Side-chain replacements in a nanobody designed against a RusA family endodeoxyribonuclease

Target, a RusA family crossover junction endodeoxyribonuclease from Coriobacteriia (possibly a single domain): MRQRFEIPGKLPSLNDYVDACRRNPYVGNKAKQRTQDEVMLAIKAARLKPMRAPVSVSFEWVEPDMRRDKDNISSAKKYILDALVESGVISNDNWKWIAGNLPDSYKVNKQNPRVIVTLEGEPR

Starting nanobody (VHH): EVQLVESGGRLVRTGGSLRLSCAASGYTISTYIMGWFRQAPGKEREVVAAISTDGDVAWYADSVKGRFTISRDNAKNTVYLQMNSLKPEDTAVYYCARLGLFDGDDDSDDTLDYWGQGTQVTVSS

A model of the two together, with the target as the first chain:
């Protein structure tokens, strides 16, 4: 079974979070919470079926330009995996649950930046 | 008991605007992600907008982005959908509901997937 959902816009990188926290920990924590909410809304709106271990998860990062380094872009997958666990689509993101290597691909679309997430595995 | 009452749907011309309301009773919506759904004749129900519990973050389907705005007033236990630049393709029955994991999920008491009667929106050419 293959399920797919999309998160509109850009997700902040780990560096963005660290930089915000160094300036003001309260601001950093609020920005993190806002990002977690955005990811959760997209997951819930996709109406995904809960899955059984193991699950393969792949990421297509559609950026508005080439300004951000790829490792900074893909650092945001932690938000996505955490939200998949919190939503109950997967029960955990450990070695038993995640098959494969969490592959990334990158594209540019100025008009419609987003993250496209694909899950492959069996329904619960 | 739990009730969701959608209102504000009517016949409007292409390019027109409407504001839908959804009043909840029997439970407090402030702890739930809420969404607006629509179902056209012969089509499956689809999510058009969703809003976080505090109202700070919203999600929109690509087909309505830039034209529709979801909002909530937790003090009034109410969710709204402002619809601008309406098109004939927006013709449907509109429902509000809590966003669950998926439609027909049986891992919870199905009483959490409450649906009202909906409100008909018809957009004429």
């Amino acid at each position: 079974m293959r399920q797919r959902f999309e998160i509109p816009g850009k997700l902040p990188s780990l560096n963005d979070y660290v930089d915000a926290c160094r300036r003001n920990p309260y601001v950093g924590n609020k920005a993190k919470q806002r990002t977690q909410d955005e990811v959760m809304l997209a997951i819930k709106a996709a109406r995904l079926k809960p899955m059984r271990a193991p699950v393969s998860v792949s990421f297509e990062w559609v950026e508005p330009d080439m300004r951000r380094d790829k490792d900074n872009i893909s650092s945001a997958k932690k938000y996505i995996l955490d939200a998949l666990v919190e939503s109950g689509v997967i029960s955990n993101d450990n070695w038993k649950w995640i098959a494969g290597n969490l592959p990334d691909s990158y594209k540019v679309n100025k008009q419609n930046p987003r993250v496209i997430v694909t899950l492959e595995g069996e329904p619960r | 008991e739990v009730q969701l009452v959608e209102s504000g749907g009517r016949l409007v011309r292409t390019g027109g605007s409407l504001r839908l309301s959804c009043a909840a009773s029997g439970y407090t919506i402030s702890t739930y992600i809420m969404g607006w759904f629509r179902q056209a004749p012969g089509k499956e129900r689809e999510v058009v907008a969703a809003i976080s519990t505090d109202g700070d973050v919203a999600w929109y389907a690509d087909s309505v982005k830039g034209r529709f705005t979801i909002s909530r007033d937790n003090a009034k236990n109410t969710v709204y959908l402002q619809m601008n630049s309406l098109k004939p393709e927006d013709t449907a029955v509109y429902y509000c509901a809590r966003l669950g994991l998926f439609d027909g999920d049986d891992d919870s008491d199905d009483t959490l997937d409450y649906w009202g009667q909906g409100t008909q929106v018809t957009v004429s050419s």

The site centred on a target helix presenting hydrophobic Leu41, Ala42 and Ala45, flanked by Arg34, Asp37 and Glu38 on one side and by Lys44 and the loop residue Arg47 on the other. The starting binder covered this helix with Ile33 from CDR1 and Val57 and Trp59 from CDR2, while CDR3 lay against the target from Lys44 to Pro50. Numbering is sequential along each chain and follows no antibody scheme. All structures were predicted, and every binding outcome was inferred from them rather than measured. Each variant was compared with the best design up to that point, called the parent.

Trial 1. Gly100Ala and Phe102Ile, made together in CDR3, left the design far less likely to bind, by the model. In the parent, Gly100 brushed target Lys44 and Arg47, and Phe102 rested against Arg47 and Pro50. The variant could not be placed reliably. Reduced backbone freedom or loss of the aromatic ring could have been responsible.

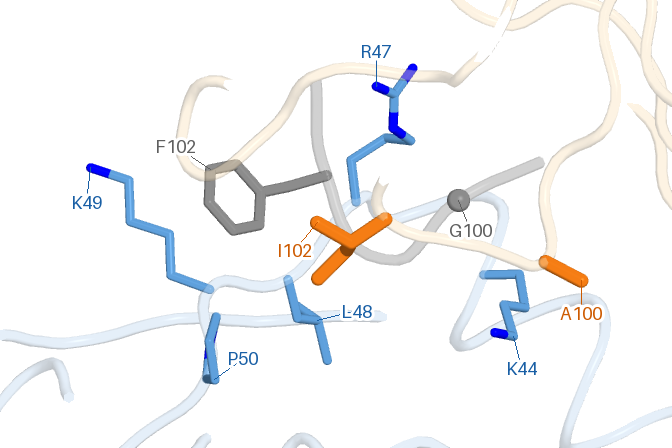
Gly100Ala and Phe102Ile laid onto the parent's pose, with old side chains in gray, new ones in orange, and target residues including Lys44, Arg47 and Pro50 in blue. In every panel, a dashed line is a polar contact in that particular model; the description keeps to bonds found in a majority of the models.

Trial 2. Phe102Leu alone came out far behind in the prediction. The parent's ring had covered target Arg47 and Pro50, whereas the leucine variant gave no dependable complex. In this arrangement of CDR3, a smaller aliphatic group apparently could not stand in for a flat aromatic face.

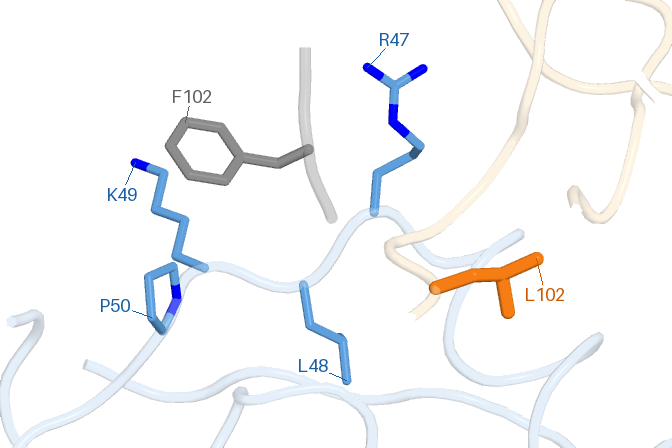
Phe102Leu laid onto the parent's pose, beside target Arg47 through Pro50.

Trial 3. Ser52Ile, in CDR2, was predicted to be very harmful. The serine had made only marginal contact with target Leu41, and the variant's position on the target was uncertain. A larger, β-branched side chain may have been difficult to accommodate so near the helix.

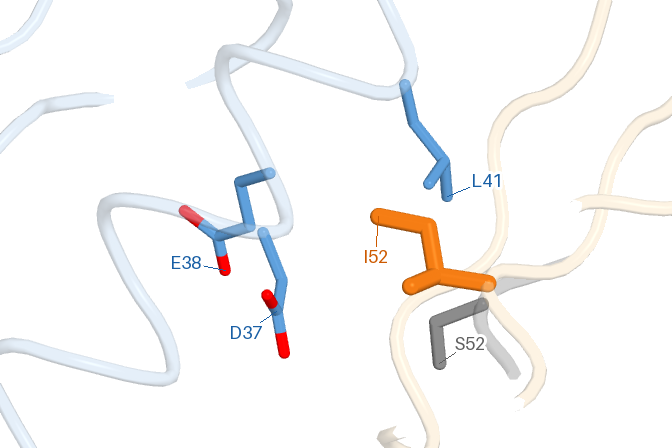
Ser52Ile superimposed on the parent's pose, with target Asp37, Glu38 and Leu41.

Trial 4. With Asp103Val in CDR3, the design was expected to be a much weaker binder. Asp103 had lain against target Arg47 and formed a salt bridge with it. Valine cannot pair with that positive charge, which plausibly explains why no convincing complex was obtained.

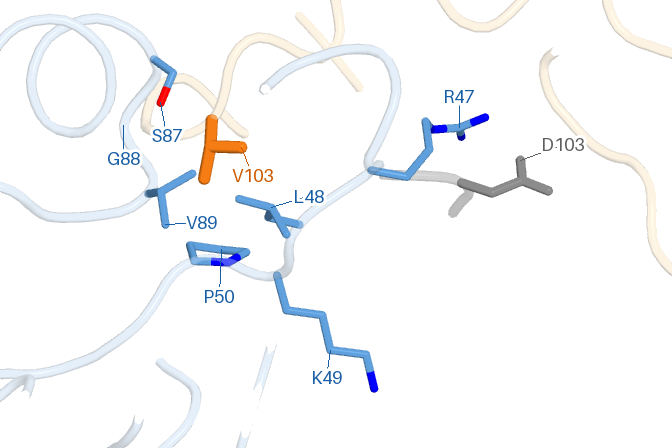
Asp103Val laid onto the parent's pose, near target Arg47 through Pro50 and Ser87 through Val89.

Trial 5. Leu99Ile, also in CDR3, was far inferior by the score. Leu99 had leaned on target Lys44, whose long hydrocarbon stem offers a nonpolar surface, but the variant's contacts could not be assigned. Because the two residues are isomers, the result suggested a requirement for shape as well as hydrophobicity.

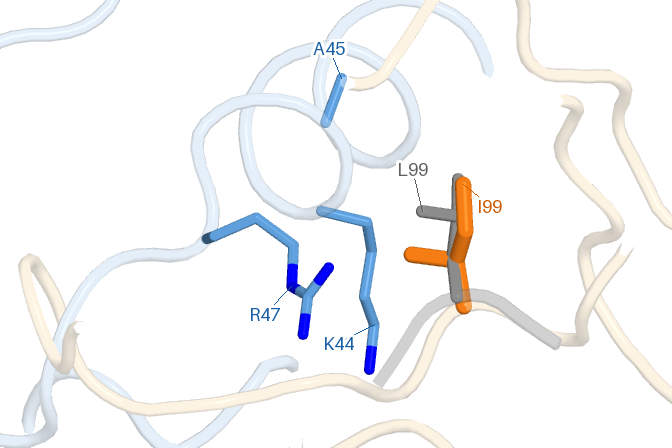
Leu99Ile superimposed on the parent's pose, with target Lys44, Ala45 and Arg47.

Trial 6. The CDR2 pair Asp56Val and Val57His fell far behind the parent in the prediction. Asp56 had shared a backbone hydrogen bond with target Arg34, and Val57 had nestled among Arg34, Asp37, Glu38 and Leu41. No reliable binding mode remained. Histidine may have fitted poorly in valine's place, although the two replacements were not separated.

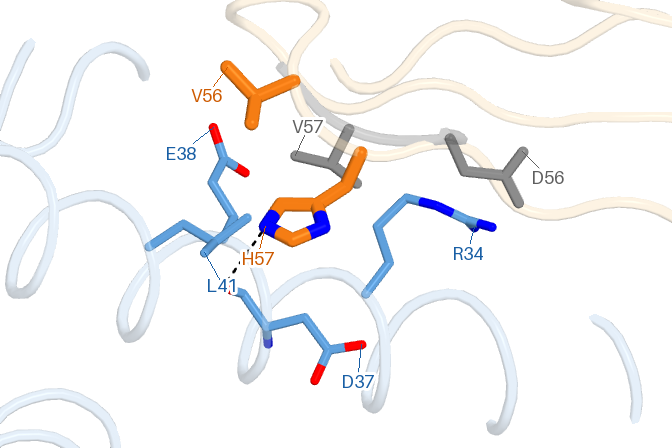
Asp56Val and Val57His, with target Arg34, Asp37, Glu38 and Leu41.

Trial 7. Ala50Ile, in CDR2, made binding much less likely, by the model. Ala50 had only grazed target Leu41, and the isoleucine variant could not be positioned with confidence. The light contact probably did not indicate spare room, and the added bulk may have crowded the target helix or neighbouring binder residues.

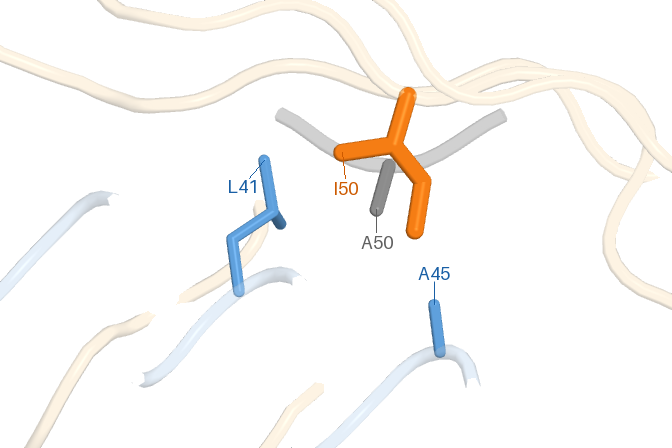
Ala50Ile, with target Leu41 and Ala45.

Trial 8. Leu101Thr, in CDR3, came out ahead in the prediction and was carried forward. Leu101 had contacted target Pro50 and formed a main-chain hydrogen bond with Leu48. The binder now shifted, and Thr101 made a backbone hydrogen bond with target Lys44 instead. Binder Phe102 left Pro50 for Asp37 and Met40 on the target helix, framework Val47 met target Ala45, and binder Asp103 lost its close fit against Arg47. The smaller, polar residue may have freed CDR3 from the target loop to engage the helix.

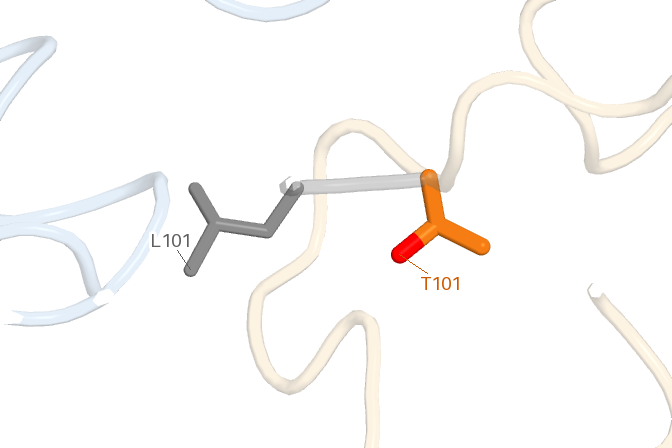
Leu101Thr, with the parent laid onto the variant's pose and no target residue near enough to be drawn.

Trial 9. Combining Ile33Arg in CDR1 with Val57Tyr in CDR2 was predicted to be severely harmful. Ile33 had covered target Leu41 and Lys44, and Val57 had sat among Arg34, Asp37, Glu38 and Leu41. The variant gave no trustworthy complex. Arginine would bring a positive charge near Lys44 and tyrosine would demand much more room, so either could have contributed.

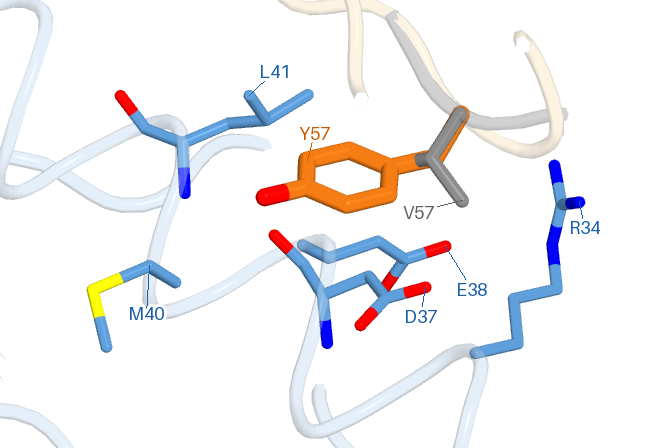
Val57Tyr laid onto the parent's pose, with target Arg34, Asp37, Glu38, Met40 and Leu41.

Trial 10. The CDR2 variant Ile51Tyr was expected to be a far weaker binder. Ile51 had scarcely reached target Leu41, so its contacts did not explain why the variant lacked a well-defined placement. This position usually faces the nanobody core, and an effect on CDR2 conformation was possible.

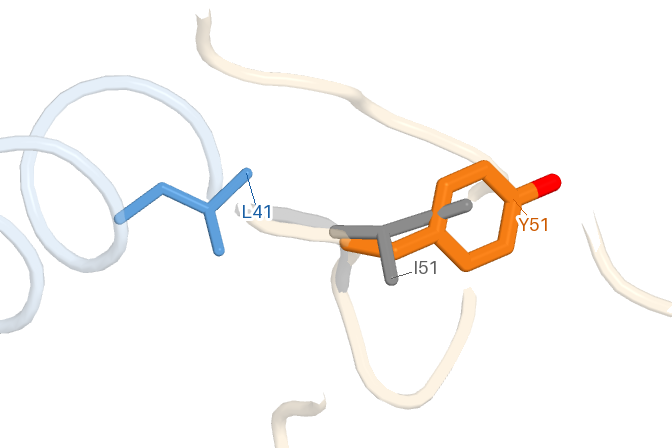
Ile51Tyr, with target Leu41.

Trial 11. Phe102Leu together with Thr111Gly, both in CDR3, was superior by the score, and this variant became the parent. Leu102 kept the contacts that phenylalanine had made with target Asp37 and Met40. Position 111 had no persistent target contact before or after, and the hydrogen bond between binder Thr101 and target Lys44 disappeared. The contacts did not explain the gain, and neither replacement could be credited alone. The contrast with trial 2 suggested that the ring became dispensable once position 102 faced the helix, although Gly111 may also have compensated.

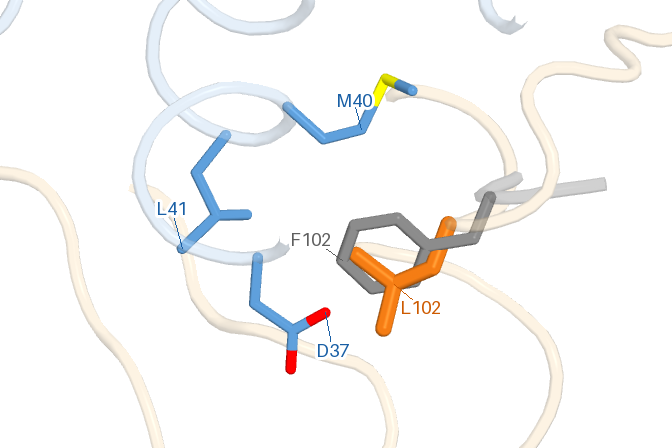
Phe102Leu, with target Asp37, Met40 and Leu41.

Trial 12. Asp103Lys was predicted to be harmless but offered no advantage, so the parent was retained. Aspartate and lysine alike only skimmed target Glu86. Tolerance of a charge reversal, compared with the result of trial 4, suggested that the acid had mattered only while it was paired with target Arg47.

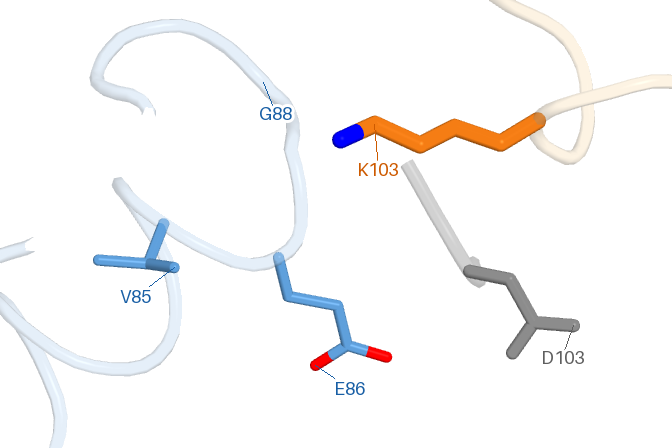
Asp103Lys, with the parent laid onto the variant's pose, near target Val85, Glu86 and Gly88.

Trial 13. Leu99Tyr was inferior by the score. Leucine had contacted both Lys44 and Arg47 of the target, whereas tyrosine kept only Lys44. As the binder shifted, its Ser52 met target Asp37, its Asp56 formed a salt bridge with Lys30, and its Gly100 gained a backbone hydrogen bond with Lys44. Binder Asp62 also escaped the like charge of target Glu6. These apparently favorable changes may have been outweighed by a poorer fit at Arg47.

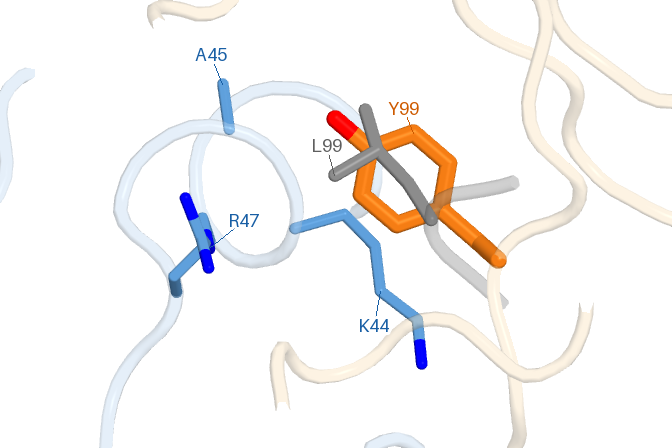
Leu99Tyr, with target Lys44, Ala45 and Arg47.

Trial 14. Ser52Thr left the design less likely to bind, by the model. Serine had just reached target Leu41, while threonine pressed against both Asp37 and Leu41. Taken with Ser52Ile, this suggested that a branched side chain here crowded the helix, even when the hydroxyl group was preserved.

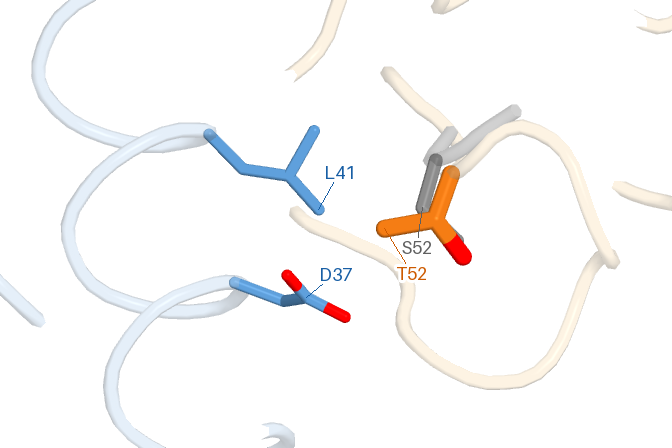
Ser52Thr, with target Asp37 and Leu41.

Trial 15. Leu99Lys came out far behind in the prediction. In place of leucine's contacts with target Lys44 and Arg47, no credible interface was found. Repulsion between the new lysine and those two basic residues was a likely cause.

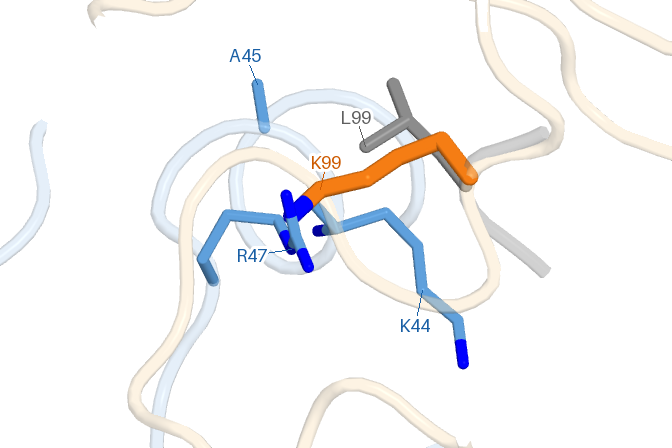
Leu99Lys laid onto the parent's pose, with target Lys44, Ala45 and Arg47.

Trial 16. With Val57Asp, the nanobody was expected to be a much weaker binder. Valine had fitted among target Arg34, Asp37, Glu38 and Leu41, and the variant could not be reliably located on the target. Aspartate probably sacrificed the nonpolar contact with Leu41 while putting a negative charge beside two acids.

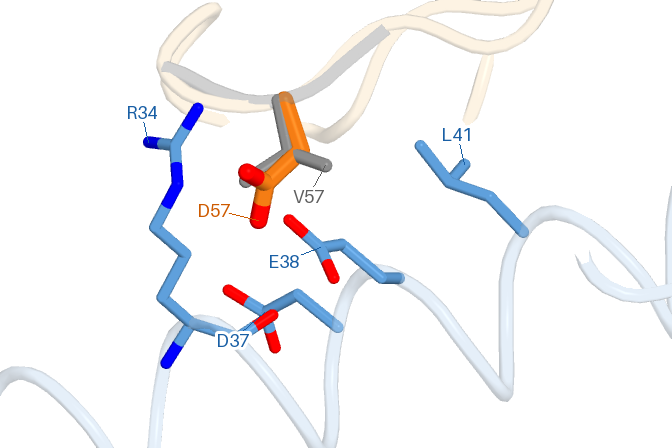
Val57Asp superimposed on the parent's pose, with target Arg34, Asp37, Glu38 and Leu41.

Trial 17. The CDR3 pair Leu102Tyr and Gly104Gln came out about level with the parent in the prediction and was not kept. Leu102 had rested on target Asp37 and Met40, and Gly104 had lightly contacted Lys44, Glu86 and Ser87. Neither new residue held a consistent target contact, which suggested that this part of the loop was not essential in this parent.

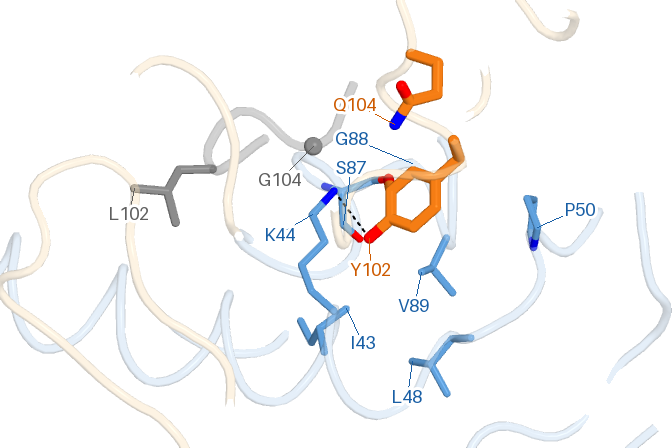
Leu102Tyr and Gly104Gln, with the parent laid onto the variant's pose, among target residues including Ile43, Lys44, Leu48 and Ser87.

Trial 18. Leu99Ala combined with Gly104Gln was predicted to be highly harmful. The parent's Leu99 had spanned target Lys44 and Arg47, and its Gly104 had brushed Lys44, Glu86 and Ser87. The variant's contacts could not be determined. Since Gly104Gln had been tolerated in trial 17, albeit with a different partner, shortening Leu99 was the more probable cause.

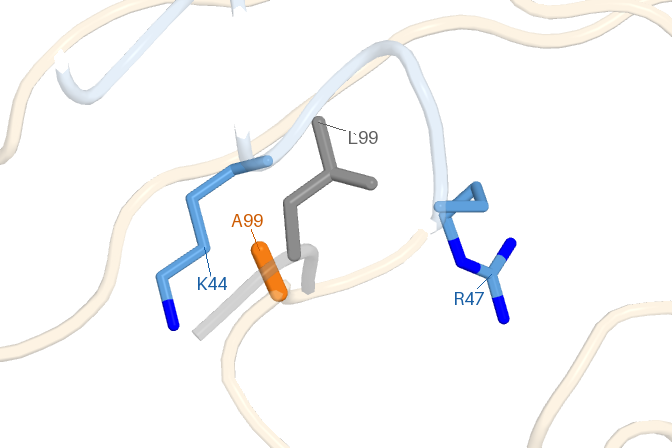
Leu99Ala laid onto the parent's pose, with target Lys44 and Arg47.

The best design overall was that of trial 11, carrying Leu101Thr, Phe102Leu and Thr111Gly: EVQLVESGGRLVRTGGSLRLSCAASGYTISTYIMGWFRQAPGKEREVVAAISTDGDVAWYADSVKGRFTISRDNAKNTVYLQMNSLKPEDTAVYYCARLGTLDGDDDSDDGLDYWGQGTQVTVSS

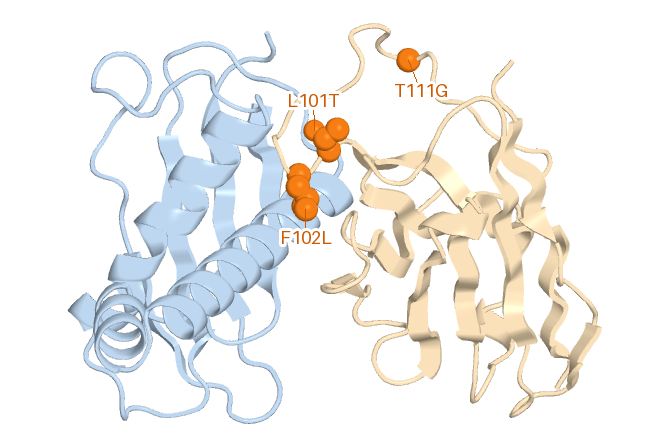
The whole final complex, with the target in pale blue, the binder in pale orange, and side chains that differ from the start as orange spheres.

This design came out far ahead of the start in the prediction, although its interface was modelled with only moderate confidence. The predictions favored a hydrophobic cover for the target helix, with binder Ile33 on Leu41 and Lys44, Val47 on Ala45, and Trp59 across Pro8, Leu41, Ala42 and Ala45. Around it, binder Asp56 made a backbone hydrogen bond with target Arg34, and binder Asp62, Asp106 and Asp113 formed salt bridges with target Arg114, Lys44 and Arg47, respectively. None of these binder residues was varied alone, so their roles were inferred mainly from contacts.

The clearest predicted preferences were for a compact, nonpolar valine at binder position 57 and for leucine at position 99, against target Lys44 and Arg47. Small residues were favored at positions 50 and 52, and isoleucine over tyrosine at 51. Threonine was preferred to leucine at 101 and came with a move of CDR3 toward the helix, after which positions 102 to 104 appeared more tolerant. The predictions disfavored added bulk in CDR2 near target Leu41, an acid beside target Asp37 and Glu38, and a basic, β-branched or aromatic residue at binder position 99.